Our target is a DUF3006 domain-containing protein from Tissierellia, and the sequence we work with may be just one domain of it. The site has two parts: a helical stretch, and a set of strands and loops beside it.

Here is the target: MRGIIDRFEGNKVLLEVGKEGILIFDKELFPKNVKEGDVVEYIDGSFVVDEKETKERNQYINNLFKSLIDKEK

And here is the starting binder, a nanobody: QVQLQESGGGLVQAGGSLRLSCAASGRTSGILAMGWFRQAPGKEREFVAAVQFALGITYYADSVKGRFTISRDNAKNTVFLQMNSLKPEDTAVYYCAGLVLRTRTDPGKFDIYWGKGTQVTVSS

Backbone model:
Amino acid sequence: MRGIIDRFEGNKVLLEVGKEGILIFDKELFPKNVKEGDVVEYIDGSFVVDEKETKERNQYINNLFKSLIDKEK
Amino acid sequence: QVQLQESGGGLVQAGGSLRLSCAASGRTSGILAMGWFRQAPGKEREFVAAVQFALGITYYADSVKGRFTISRDNAKNTVFLQMNSLKPEDTAVYYCAGLVLRTRTDPGKFDIYWGKGTQVTVSS
């Protein structure tokens, strides 16, 4: 299972999983330093951050944002 | 579902400084970026500065580089625009803007939210 961290609520991580929407998991299943927008995958009983995909996704979103700024002026 | 509230505008002499604030409220998860645009009377709205939240990357219009600094308060979903060495040409209504994802799995689907604006007037 792969998803993107949407937000944190107390000891819970709200994970967006494709069209399935938001699923809720305990923070204990995640590395301590996870952030909103991290791409994670469930492997062998816990979530791990896909650092490569997270970085590529952040750069893609940043490029979309820059393109929108340019279009607005 | 996102509301943006600007503050900190006013009247200042050329060479002076002002600090603008923009606080986001409502559905603030999914905010990708926040920034500032400005519009002077009779001119088109122009980009001033923005900060991208995930990577912390900042962007500035050439006309303000070295004089303005955008920053973010992570705890409050608030951004600031520190404006130094102000010139009469900086006189405008300054608008806060926020870019918000509709879903994280489809980053091509987003909304742009605008504040009501705050007047900055720089006298000579």

Residues are numbered sequentially along each chain, with no antibody numbering scheme. Every structure and every effect on binding is computed rather than measured, so any of them may be mistaken. Each design makes a replacement in the running best and is compared with it. At the outset that is the starting nanobody, which the modelling cannot place on the target with confidence.

We begin in CDR3 with F110W, and predicted affinity is essentially unchanged. The tryptophan rests against target L68, a reasonable hydrophobic pairing, but there is no reliable picture of the phenylalanine to compare it with. We keep F110.

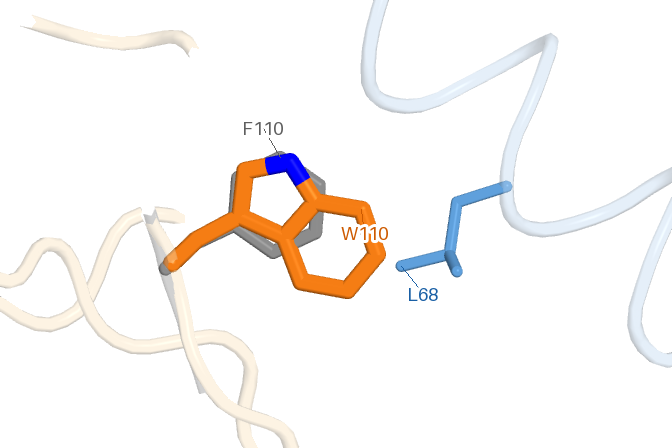
F110W beside target L68, with the old side chain in gray, the new one in orange and target residues in blue. Here and below, any dashes link polar atoms that lie close in one sampled model; some don't hold up in repeat predictions, and the text doesn't count them.

T103S, in the same loop, leaves the modelled interface about as good as before. The serine hydrogen-bonds to target E16. Threonine has a hydroxyl too, so losing its methyl group may change little, and we stay with the starting sequence.

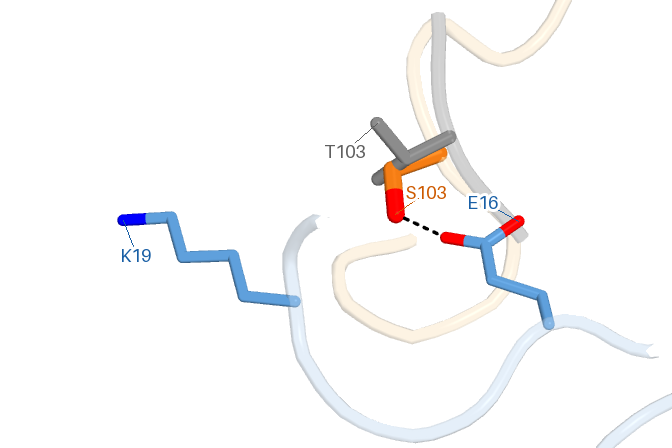
T103S with target E16 and K19.

With R104Y, predicted affinity decreases. A positive CDR3 side chain gives way to a neutral aromatic one, but neither version settles into a dependable pose, so contacts cannot tell us why. The arginine stays.

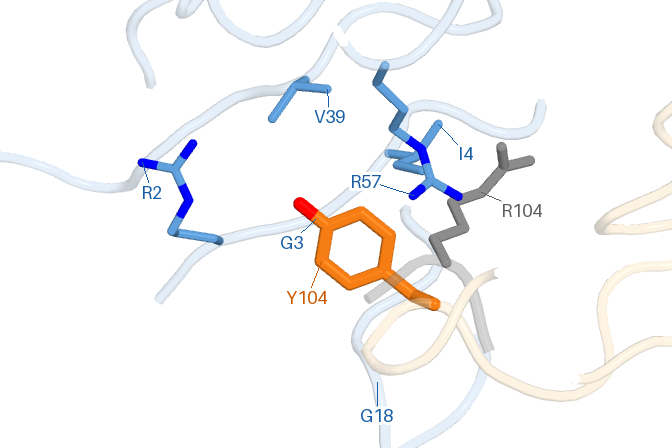
R104Y with the old binder laid onto the new pose, near target residues including I4, G18 and R57.

G108R is predicted to stabilize the complex. The nanobody now has a discernible pose, in which this CDR3 arginine only grazes Y60 and L64 on the target helix. Such light contact hardly explains the gain; perhaps replacing a flexible glycine restricts the loop's shape. This becomes the running best.

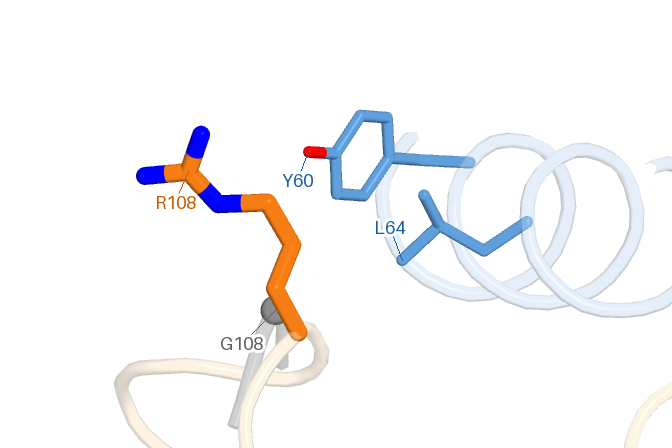
G108R with target Y60 and L64.

We move along CDR3 to T105R, and the modelled interface improves. The threonine packed against target E16 and hydrogen-bonded to it through both side chain and backbone. The arginine retains the backbone bond but gives up the side-chain one. A positive charge near a glutamate may help, though no salt bridge appears in this model. We carry R105 forward with R108.

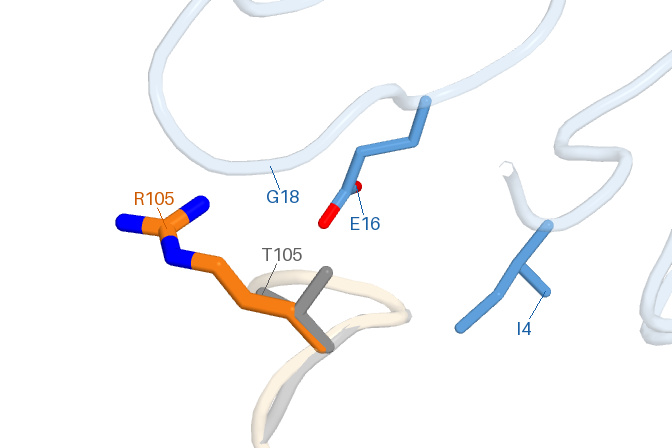
T105R with target I4, E16 and G18.

Predicted affinity increases with L99Y. At the base of CDR3, the leucine lay against target F65 and L68. The tyrosine contacts just F65, and binder L32 in CDR1 now joins it there. Plausibly the aromatic ring completes a snugger hydrophobic pocket around that phenylalanine. Y99 enters the running best.

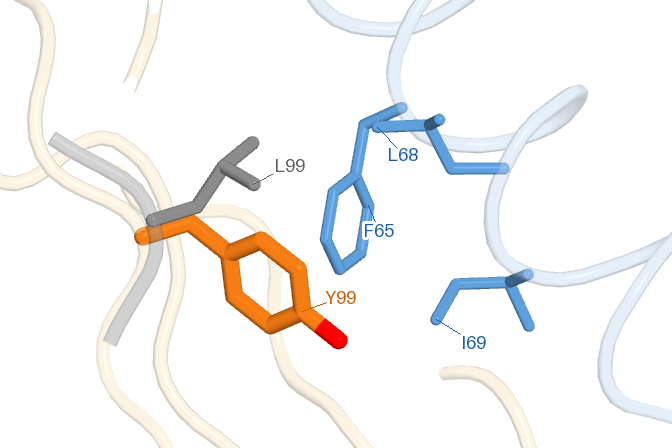
L99Y with target F65, L68 and I69.

At the same position, Y99N is predicted to destabilize the complex. The small, polar asparagine scarcely reaches target F65, and binder L32 loses its contact there. An unfavorable approach between binder R27 and target R7 also disappears, without rescuing the design. Taken together, leucine, tyrosine and asparagine suggest that this position wants a large, preferably aromatic surface. We keep Y99.

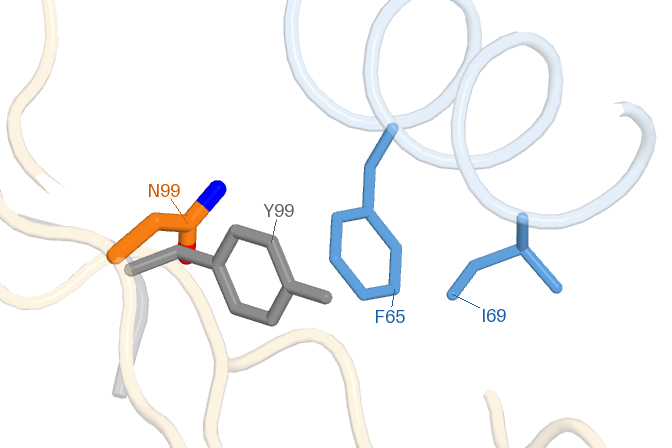
Y99N with target F65 and I69.

When we make F110Q, the modelled interface deteriorates. The phenylalanine packed on target L68, whereas glutamine merely brushes L64 and L68. Elsewhere, binder L32 comes away from target F65, and framework F47 from target E72. Since tryptophan was tolerated here in the starting sequence, the likely need is a broad nonpolar face against the leucine. F110 stays.

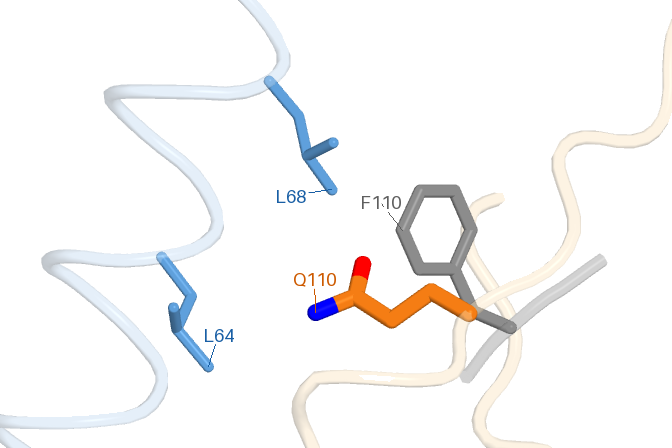
F110Q with target L64 and L68.

Over in CDR2, Q52N decreases predicted affinity. Glutamine lies against both N62 and F65 of the target, while asparagine reaches only N62. The amide is the same and the chain is one carbon shorter, so reach toward F65 seems to be what matters. We retain Q52.

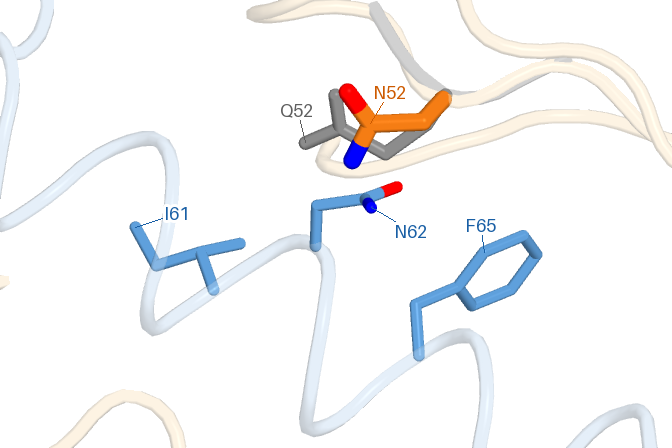
Q52N with target I61, N62 and F65.

I57V, also in CDR2, makes no real difference to predicted affinity. The isoleucine was only just in touch with target N62, and the valine packs against it. Binder R105 also forms a salt bridge with target E16. Extra contacts evidently need not add up to a better design, and the running best stands.

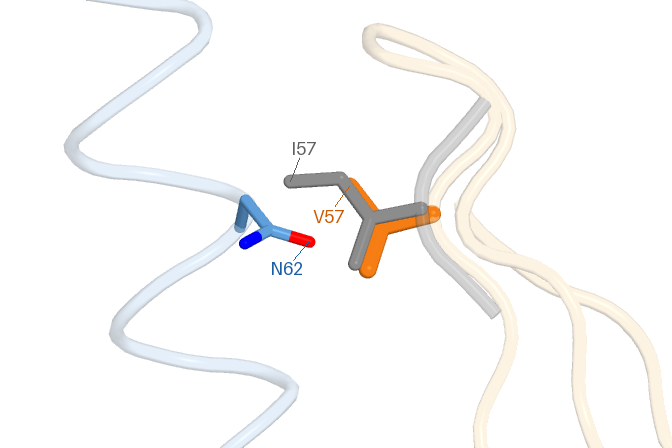
I57V with target N62.

Y59G is predicted to destabilize the complex severely. This CDR2 tyrosine hydrogen-bonds to target N62 and lies across F65, K66 and I69. Glycine makes no lasting contact, and binder L32 leaves F65 as well. Binder I57 settles against N62, apparently a poor substitute for a side chain that supplied both a polar bond and broad packing. We keep Y59.

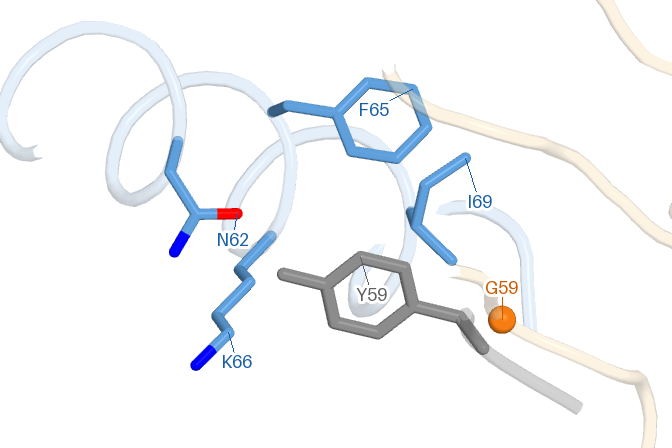
Y59G with target N62, F65, K66 and I69.

Now we revisit R104Y, this time in a binder with a defined pose, and again predicted affinity decreases. The arginine forms salt bridges with target D6 and E36, hydrogen-bonds to the backbone of D6, and packs on I4, D6 and E16. Its own backbone bonds to target E16 and R57.

Tyrosine preserves those bonds to E16 and R57, packs on I4, D6, E36 and G37, and hydrogen-bonds to E36, as does the backbone of binder G30. So it fits, but it cannot form salt bridges, and this acidic patch probably wants the positive charge. R104 stays.

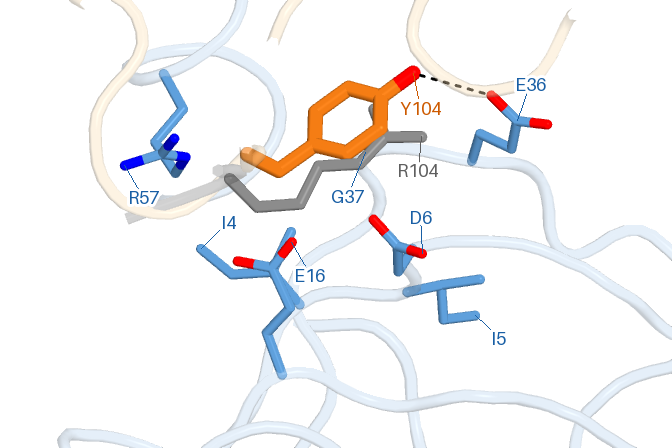
R104Y with target residues including I4, D6, E16, E36 and R57.

The modelled interface deteriorates with A54N in CDR2. The alanine sat against target N58; the asparagine does too, and adds a hydrogen bond. Binder R105 even gains a salt bridge to target E16 and contact with K19. However, binder L32 parts from target F65, and binder L55 from target Q59. The larger side chain may be nudging its neighbors off the helix, so we keep the alanine.

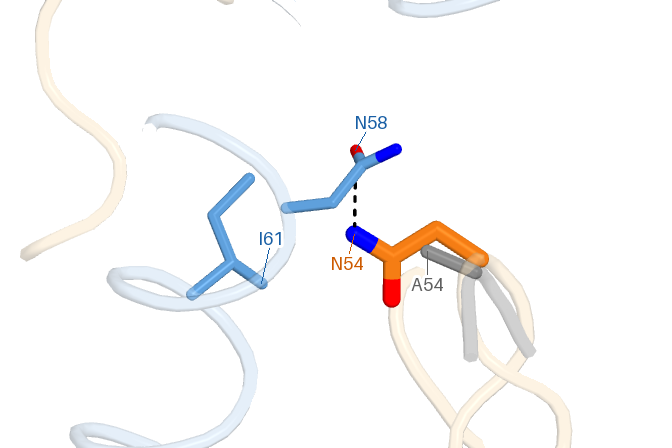
A54N with target N58 and I61.

For I57F, predicted affinity holds about level. Phenylalanine packs on target N62, which the isoleucine hardly met. With smaller and larger hydrophobic side chains both tolerated, this binder position looks peripheral, and we leave it as isoleucine.

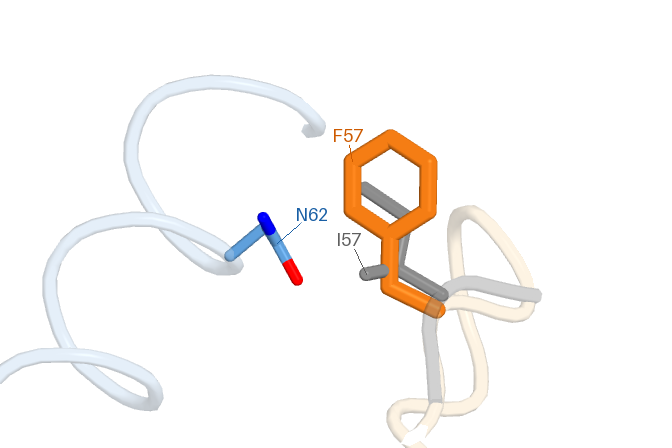
I57F with target N62.

Back in CDR3, L101D brings a large decrease in predicted affinity. The leucine made only glancing contact with target R57, and the aspartate forms a salt bridge with it. Framework R45 gains another with target E72, and binder R27 no longer crowds the like-charged target R7. Against all that, binder L32 loses target F65 and binder F47 loses target K73. These changes alone do not explain so large a drop; the leucine may support the loop, or aspartate may be costly to shield from water. We keep L101.

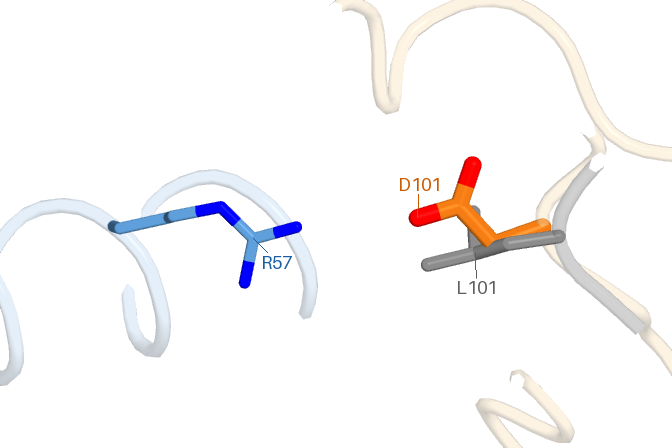
L101D with target R57.

With A50G, the modelled interface deteriorates sharply. The methyl group of this CDR2 alanine touches target F65, and glycine has no stable contact with the target. Binder L32 again leaves F65, and binder F47 leaves target K73. That single methyl probably lines the pocket for F65, and glycine may also loosen the backbone. A50 is retained.

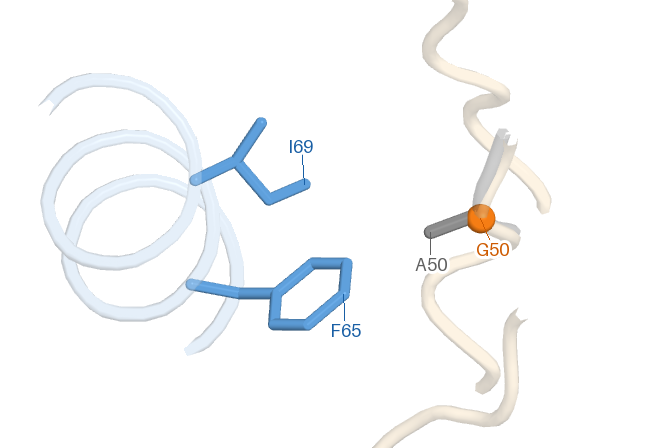
A50G with target F65 and I69.

Y59I lowers predicted affinity by a wide margin. Isoleucine still packs on target F65, K66 and I69, but the hydrogen bond to N62 is gone, along with binder L32's contact with F65. Read alongside the glycine result, this suggests that hydrophobic bulk is not enough. Tyrosine's flat ring, its hydroxyl or both seem to be needed, and Y59 stays.

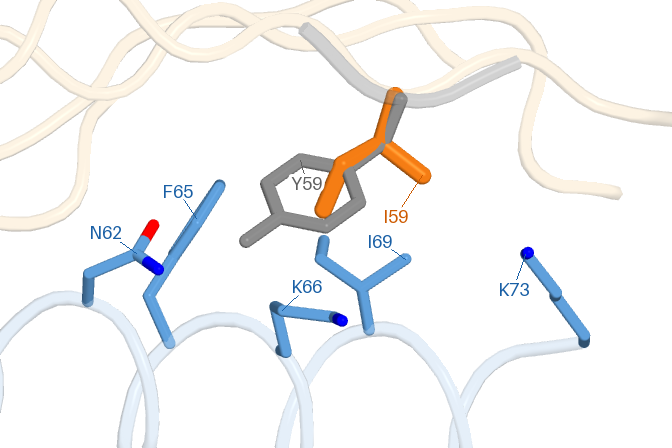
Y59I with target N62, F65, K66, I69 and K73.

That leaves L99Y/T105R/G108R as the best design overall, with all its replacements in CDR3. Its predicted affinity is far higher than that of the starting nanobody, although confidence in the modelled interface is only moderate.

Here is its sequence: QVQLQESGGGLVQAGGSLRLSCAASGRTSGILAMGWFRQAPGKEREFVAAVQFALGITYYADSVKGRFTISRDNAKNTVFLQMNSLKPEDTAVYYCAGYVLRTRRDPRKFDIYWGKGTQVTVSS

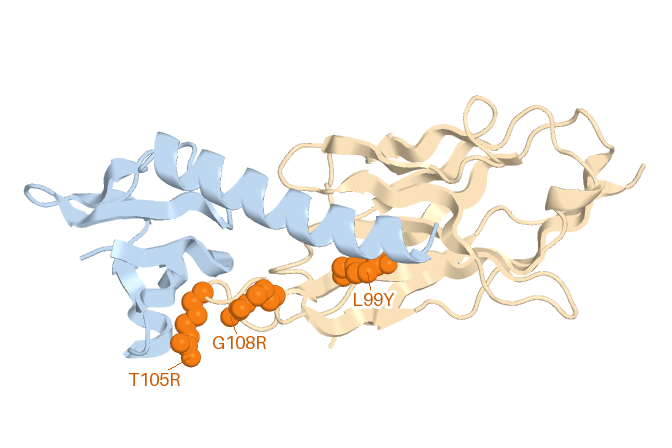
The whole final complex, with the target in pale blue, the binder in pale orange and the side chains that differ from the start as orange spheres.

So what does this target want from a binder? On the helix, the predictions favor a close-fitting pocket around target F65, built from binder L32, A33, A50, Q52, Y59 and Y99. That means a small methyl group at 50, glutamine's reach at 52, an aromatic ring at 99, and at 59 a tyrosine that also bonds to target N62. They favor an aromatic side chain at binder 110 against target L68, while framework F37 and F47 cover the helix around E72.

On the strands, the predictions favor a positive side chain at binder 104, paired with target D6 and E36, and the backbone at 104 and 105 bonds to target E16. Arginine is also preferred at 105 and 108, for less certain reasons, whereas binder 57 accepts hydrophobic side chains of different sizes.

The replacements to avoid, on these predictions, are those that shrink the lining of the F65 pocket, put a polar amide at 99 or 110, or remove the charge at 104. And be wary of asparagine at 54 or aspartate at 101: each gains a polar contact, but packing on the helix is lost and predicted affinity falls.